# Substitutions in a minibinder against a Nocardioides sigma-70 region 2 protein

A lone tryptophan was the most distinctive residue of the binding site, a helical surface on which aromatic and small nonpolar side chains lay among acidic residues and arginines. The target was an RNA polymerase sigma-70 region 2 domain-containing protein from Nocardioides, and the sequence used may represent one domain of it.

Target sequence: MPQMASGRAPVALRAVSGDERRHDELEHLLVRSGRGDVDAFTELYDHLAPRVFGLVTRLVPDPAASEAITCEAFVDAWRRSASYDPERCSATAWVLVVAHRLAVRAARA

Starting minibinder, 83 residues: SLFKIFRQILKAIRRMFRYWHRFRNASNESEREEAAREIKKEFKKILELLKRAESESGSSSEEESSLVKALKELLKEFLEAMA

Structure prediction before any mutation:
Amino acid sequence: MPQMASGRAPVALRAVSGDERRHDELEHLLVRSGRGDVDAFTELYDHLAPRVFGLVTRLVPDPAASEAITCEAFVDAWRRSASYDPERCSATAWVLVVAHRLAVRAARA
Amino acid sequence: SLFKIFRQILKAIRRMFRYWHRFRNASNESEREEAAREIKKEFKKILELLKRAESESGSSSEEESSLVKALKELLKEFLEAMA
């Protein structure tokens, strides 16, 4: 019972799965990125870069090239983020679509 | 790694924006001059990081890598937004 006396009763732990909380947080980060918030974009990058890199590597297996293309995908995502609509898709899906398009173009070149 | 350099560039841009806000809202000349110096310092750091990104991009051509070109265009957009 002593831990209950610490005053910690986090609403975020009640019934929300970690996946749902991450979805909401990434959505907020991408919306804020579209408004010019570089802190939000940096957090978004930290959370999504491994998954984006995994996608890019499947299309462009060379590690050095796929690392560069992944970073380029995030630059492109930042530039397009003002048009992100959270009612139409999740932040993760949106970023992956941007990265996929860039990786496909790089693979065809 | 390019991931680390990219993250460092983002952090430097973030600091430059925070100093720009301080510059605009400075209550006296001393605060304004300090903010201006910090903006210049961060801009120089970004230029150095861009040189490192080019060095690590793995490009064997004399042409600028597509990543570094994209990063420079991004920086230009941020600078224009600050004006």

All structures and binding effects described here were computed, and none was measured.

The binder met the target through its first and third helices. In the first, Phe3, Phe6 and Leu10 faced a nonpolar stretch that included target Phe41, Phe53 and Phe74, while Arg7, Arg14 and Arg18 paired with target aspartates. The third helix lay along target Glu72, Val75, Trp78 and Arg79. Each candidate was made from the baseline, the best design up to that point, and compared with it. Substitutions always refer to the binder.

## Phenylalanine in place of Leu2, methionine in place of Phe3

With phenylalanine in place of Leu2 and methionine in place of Phe3, predicted affinity was about the same. Phe2 kept leucine's contacts with target Glu67 and Ala68 and reached Ala64, while Met3 added target Ala49 to the old ring's contacts around Phe53. Elsewhere, gains were accompanied by losses, including binder Leu71 against target Val75. The changes may have offset one another, and neither substitution was retained.

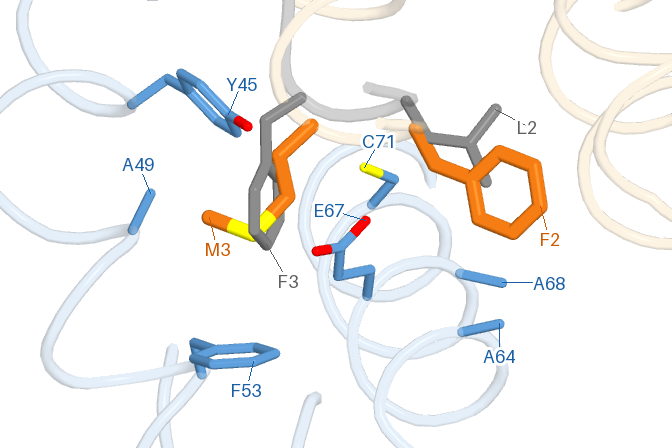
Phe2 and Met3 near target Phe53, Ala64 and Glu67, with old side chains gray, new ones orange and target residues blue. Only one of the repeated predictions is pictured each time, with dashes for its possible hydrogen bonds; the text follows the consensus of the predictions, so the two can differ.

## Phenylalanine in place of Leu10

Given phenylalanine in place of Leu10, the model expected diminished binding. Leucine had rested against target Phe41 and Thr42 from the first helix, whereas the candidate could not be placed reliably. Both side chains are hydrophobic, so the rigid ring was probably the wrong size or shape.

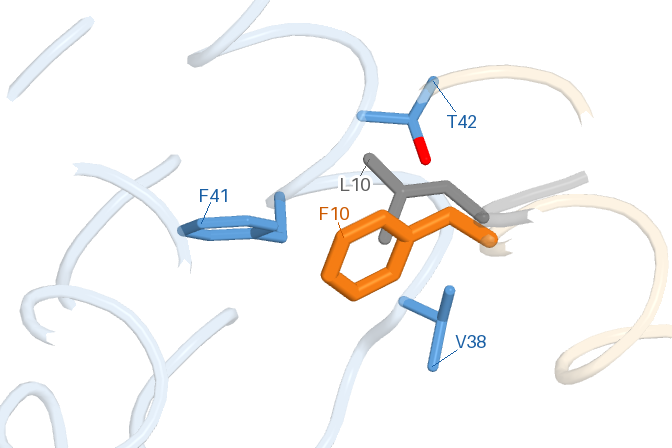
Phenylalanine in place of Leu10, beside target Val38, Phe41 and Thr42.

## Methionine in place of Leu2, tryptophan in place of Phe6, tyrosine in place of Leu67

The candidate with methionine in place of Leu2, tryptophan in place of Phe6 and tyrosine in place of Leu67 showed greatly reduced predicted binding, with no dependable pose. Leu2 had lain against target Glu67 and Ala68, Phe6 among target Phe41, Tyr45, Cys71, Phe74 and Val75, and Leu67 against target Cys71 and Glu72. Larger rings may have crowded Cys71 from both helices, although no substitution could be singled out.

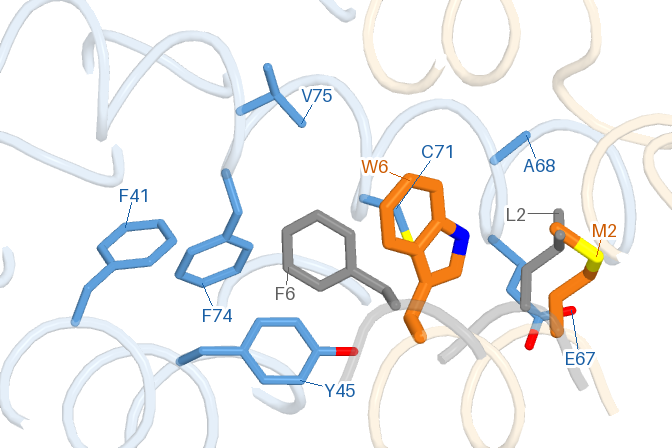
Trp6 and Met2, laid onto the earlier pose near target Tyr45, Glu67 and Phe74.

## Serine in place of Leu10

Serine in place of Leu10 probably made a far worse binder, and its position on the target was uncertain. A short, polar side chain would leave target Phe41 and Thr42 without leucine's nonpolar cover, and serine also supports a helix less well.

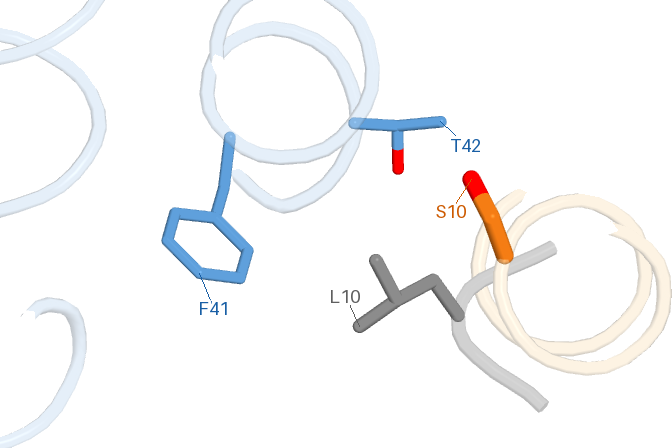
Serine in place of Leu10, laid onto the earlier pose beside target Phe41 and Thr42.

## Tyrosine in place of Leu10, phenylalanine in place of Leu74

The predicted effect of tyrosine in place of Leu10 and phenylalanine in place of Leu74 was strongly detrimental, and no trustworthy complex emerged. Leu74, in the third helix, had contacted target Val75, Trp78 and Arg79. Tyrosine plausibly repeated phenylalanine's poor fit near target Phe41, leaving the contribution of position 74 unknown.

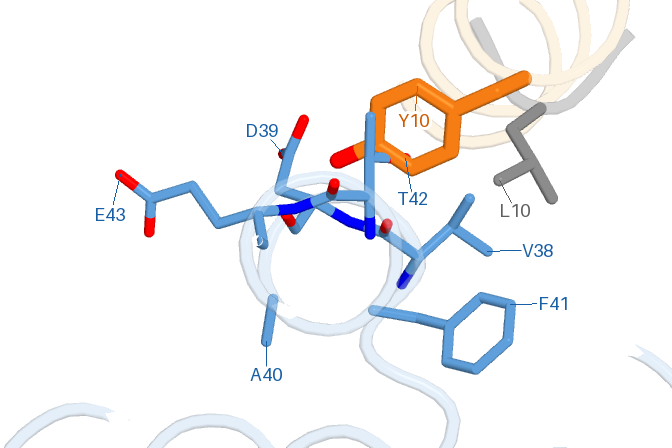
Tyrosine in place of Leu10, laid onto the earlier pose near target Val38, Phe41 and Thr42.

## Tyrosine in place of Phe6, lysine in place of Arg14

After tyrosine was put in place of Phe6 and lysine in place of Arg14, predicted affinity was far lower and the pose unreliable. Arg14 had touched target Val38 and formed a salt bridge with Asp39. Lysine preserved that charge, so the likelier difficulty was a hydroxyl in the nonpolar surroundings of position 6, though the two were not tested apart.

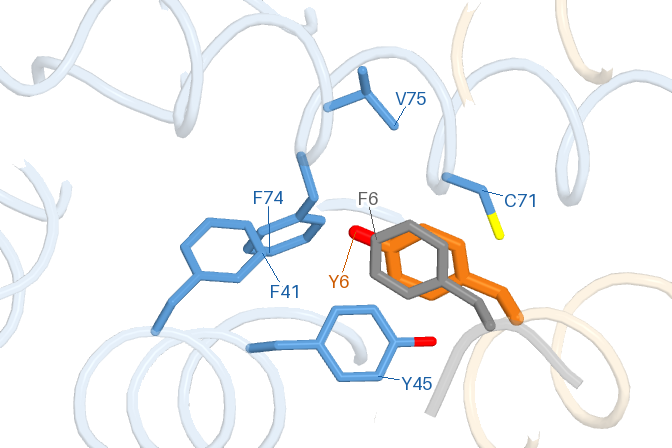
Tyrosine in place of Phe6, among target Phe41, Tyr45, Cys71, Phe74 and Val75.

## Glutamine in place of Ser1, tryptophan in place of Phe3

Given glutamine in place of Ser1 and tryptophan in place of Phe3, much weaker binding was expected, and the binding geometry was unresolved. The terminal serine had only grazed target Glu67, whereas Phe3 had sat against target Phe53, Glu67, Thr70 and Cys71. An oversized indole was the more plausible, but unproven, cause.

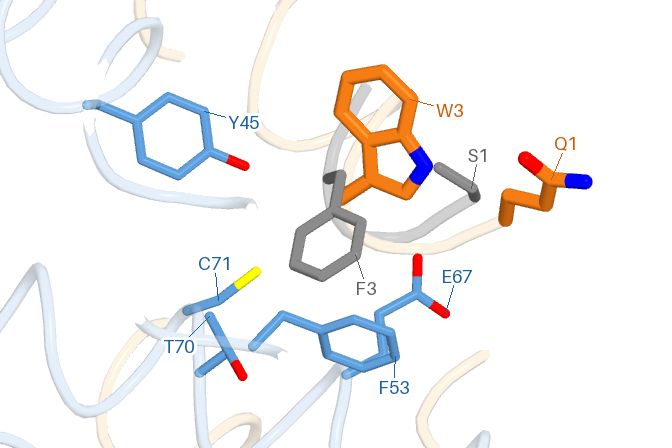
Trp3 and Gln1, laid onto the earlier pose near target Phe53, Glu67 and Cys71.

## Valine in place of Phe17

The candidate with valine in place of Phe17 showed improved predicted binding and became the baseline. The ring, farther along the first helix, had touched target Val38, but valine made no lasting contact. The salt bridge from binder Glu73 to target Arg79 also disappeared. These losses did not explain the gain.

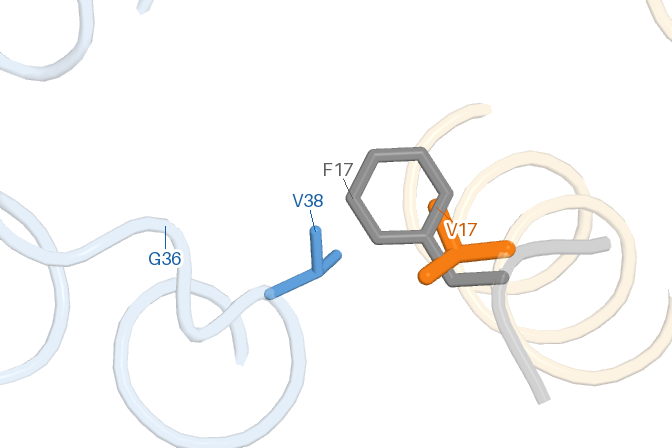
Valine in place of Phe17, near target Gly36 and Val38.

## Methionine in place of Phe3

Methionine in place of Phe3, now without a change at position 2, probably made a better binder and was carried forward. It kept the backbone hydrogen bond to target Tyr45 and the packing against Phe53, Glu67 and Thr70, exchanging Cys71 for Ala49. Binder Leu67 gained a backbone hydrogen bond to target Glu72. A flexible chain may have suited this space better than a ring. The earlier neutral result could have reflected either the accompanying Phe2 or the different baseline.

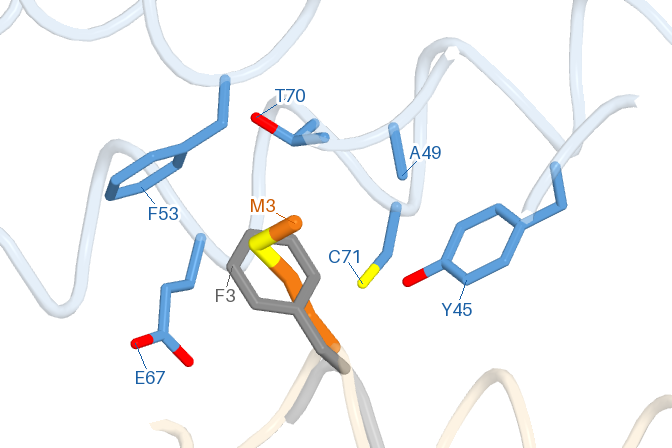
Methionine in place of Phe3, among target Tyr45, Ala49, Phe53 and Thr70.

## Alanine in place of Leu10, isoleucine in place of Leu71

The computed effect of alanine in place of Leu10 and isoleucine in place of Leu71 was severely unfavorable, leaving no credible pose. Leu10 now lay against target Phe41 and Tyr45, while Leu71 only brushed target Val75. Alanine favors helices, so lost nonpolar bulk at position 10 was a reasonable explanation, although isoleucine may have contributed.

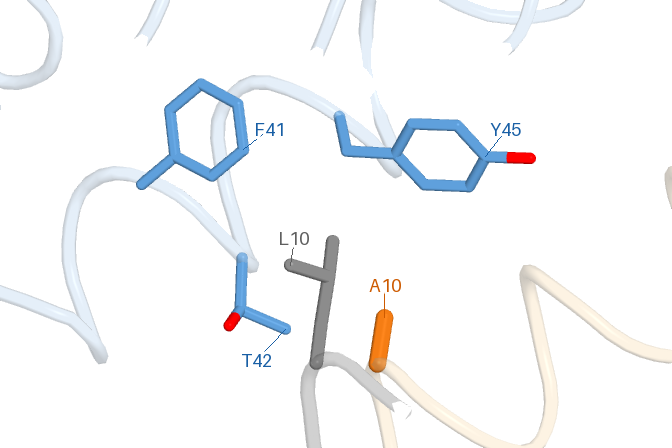
Alanine in place of Leu10, beside target Phe41, Thr42 and Tyr45.

## Phenylalanine in place of Ala70

With phenylalanine in place of Ala70, predicted affinity was lower. Alanine had scarcely reached target Val75 from the third helix, whereas the ring met both Val75 and Trp78. The added contact did not account for the decline, though the bulk may have hindered close seating of the helix.

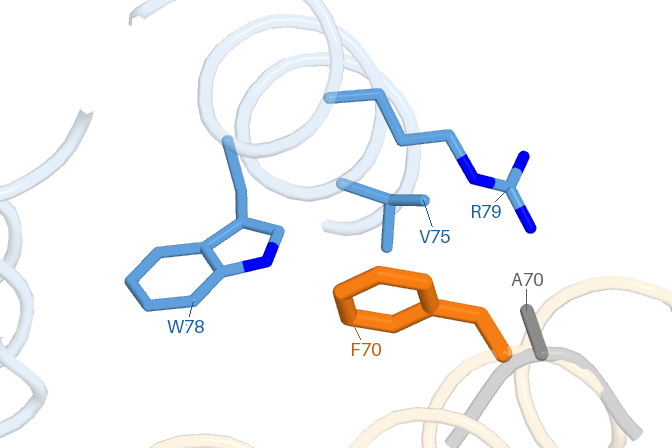
Phenylalanine in place of Ala70 near target Val75, Trp78 and Arg79, with the old binder laid onto the new pose.

## Tryptophan in place of Arg7

Given tryptophan in place of Arg7, the model expected weaker binding. Tryptophan kept contact with target Tyr45 and Asp46 and added Thr42, but could not reproduce arginine's salt bridge to Asp46. Binder Leu2 also lost its packing against target Glu67. Charge pairing appeared to matter more here than aromatic surface.

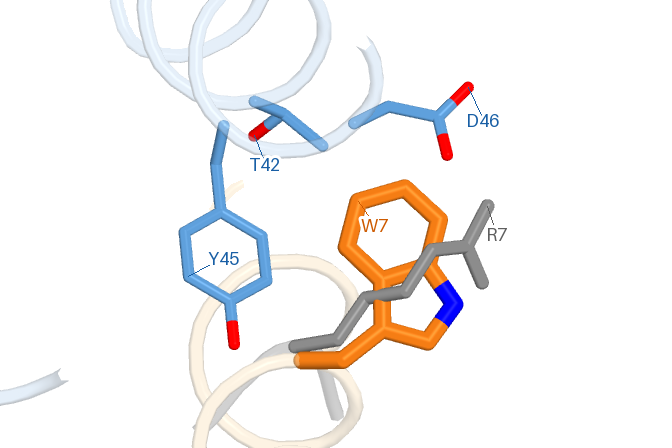
Tryptophan in place of Arg7, beside target Thr42, Tyr45 and Asp46.

## Threonine in place of Ser66

The candidate with threonine in place of Ser66 showed essentially unchanged predicted binding and was not kept. Serine's hydrogen bond from the third helix to target Glu72 gave way to simple packing against that residue, suggesting that the bond was replaceable.

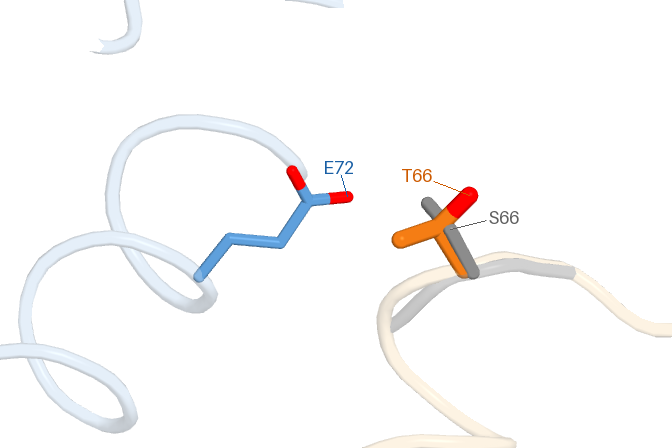
Threonine in place of Ser66, beside target Glu72.

## Isoleucine in place of Leu2, glutamine in place of Arg7

Isoleucine in place of Leu2 with glutamine in place of Arg7 probably made a worse binder. Ile2 held on to target Glu67 but lost Ala68. Gln7 stayed against target Tyr45 and offered Asp46 a neutral hydrogen bond instead of a salt bridge. This agreed with a need for charge at position 7, although either substitution could have been responsible.

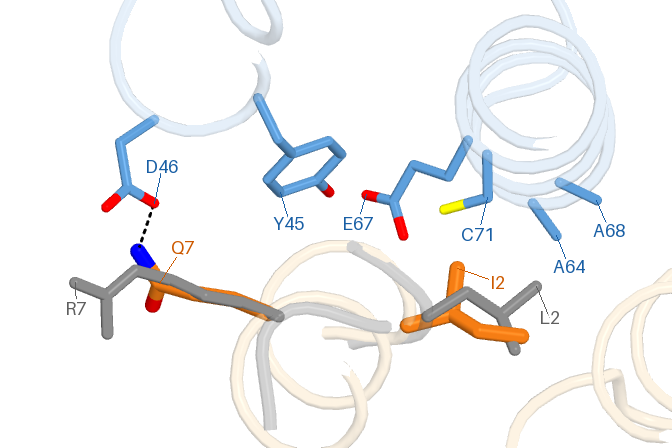
Ile2 and Gln7, near target Tyr45, Asp46, Glu67 and Ala68.

## Lysine in place of Leu10, phenylalanine in place of Leu67

The modelled effect of lysine in place of Leu10 and phenylalanine in place of Leu67 was highly detrimental, and the candidate found no convincing pose. Lysine would bring a charge to the rings of target Phe41 and Tyr45. Phenylalanine would add bulk where Leu67 had fitted against target Ala68, Cys71 and Glu72. Either change might have sufficed.

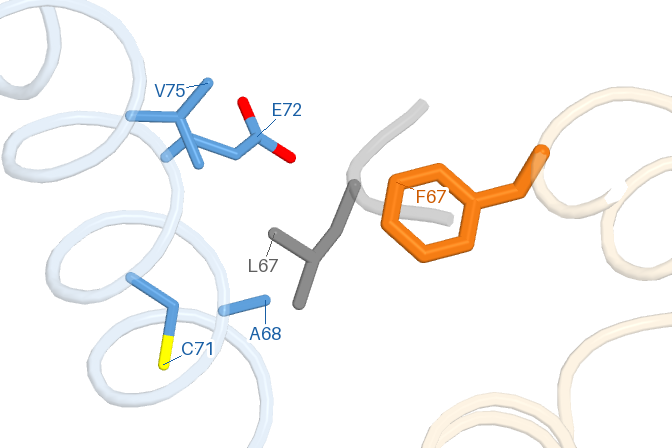
Phenylalanine in place of Leu67, laid onto the earlier pose near target Ala68, Cys71 and Glu72.

## Glutamine in place of Arg14, isoleucine in place of Leu50

After glutamine was put in place of Arg14 and isoleucine in place of Leu50, predicted affinity was higher, and both entered the baseline. Gln14 replaced the salt bridge to target Asp39 with a hydrogen bond and restored contact with Val38. Position 50, in the second helix, had no persistent target contact before or after. The charge at position 14 thus seemed dispensable, but the gain could not be assigned to either substitution.

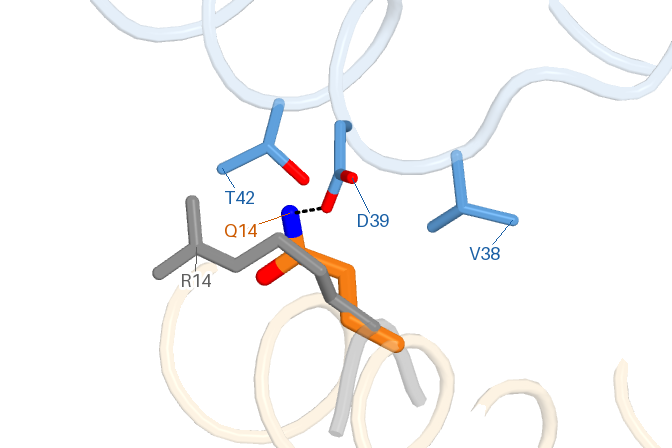
Glutamine in place of Arg14, beside target Val38, Asp39 and Thr42.

## Lysine in place of Ser30, alanine in place of Ser65, leucine in place of Phe78

Given lysine in place of Ser30, alanine in place of Ser65 and leucine in place of Phe78, the model expected improved binding, and all were retained. Positions 30 and 65, in the second and third helices, made no sustained target contact. Binder Phe78 had lain against target Val38 and Trp78, and leucine relinquished both. Binder Leu10 and Ile13 now reached Trp78, and Met3 gained a backbone hydrogen bond to target Glu67, while binder Leu67 lost its own to target Glu72. Removing the ring may have let the first helix approach the tryptophan, though the new lysine and alanine could also have stabilized their helices.

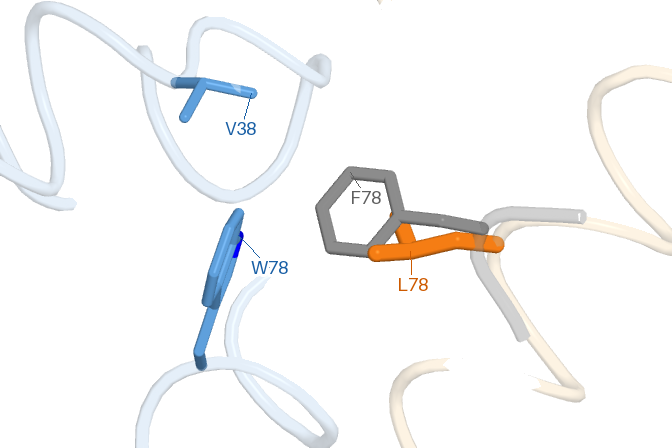
Leucine in place of binder Phe78, near target Val38 and Trp78.

## The resulting design and the preferences of the target

This last candidate was the best overall, with a confidently modelled interface and far better predicted binding than the start. It carried Met3, Gln14, Val17, Lys30, Ile50, Ala65 and Leu78.

Final sequence: SLMKIFRQILKAIQRMVRYWHRFRNASNEKEREEAAREIKKEFKKILELIKRAESESGSSSEEEASLVKALKELLKELLEAMA

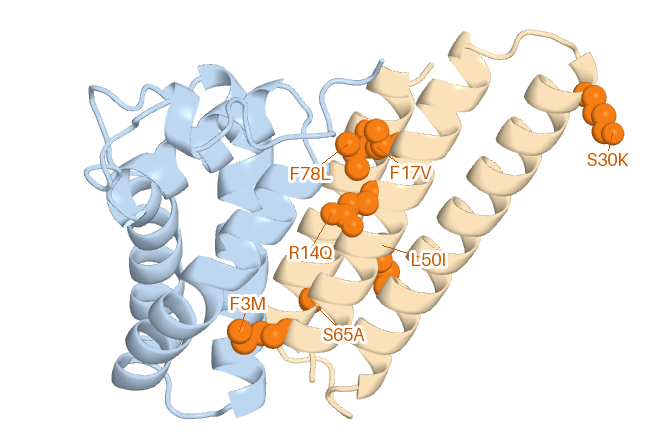
The final complex, with the target pale blue, the binder pale orange and side chains that differ from the start as orange spheres.

The predictions favored a closely fitted nonpolar face on the first helix: flexible methionine at position 3 near target Ala49 and Phe53, phenylalanine at position 6 against target Tyr45 and Phe74, and leucine at position 10 against target Phe41 and Trp78. Every candidate that replaced Leu10 fared worse, whether the new residue was smaller, aromatic or charged. Alongside this face, they favored arginine at position 7 for target Asp46, whereas neutral glutamine served at position 14 beside target Asp39.

On the third helix, the favored design kept leucines at positions 67, 71 and 74 along target Cys71, Val75 and Trp78, with Glu73 and Glu77 paired to target Arg79. Position 66 accepted serine or threonine. The predictions argued against added aromatic bulk, directly at positions 7, 10 and 70 and, less certainly, at 3, 6, 67 and 74, where it came with other substitutions. Even at the edge of the site, the best design had smaller aliphatic side chains where the rings at positions 17 and 78 had been.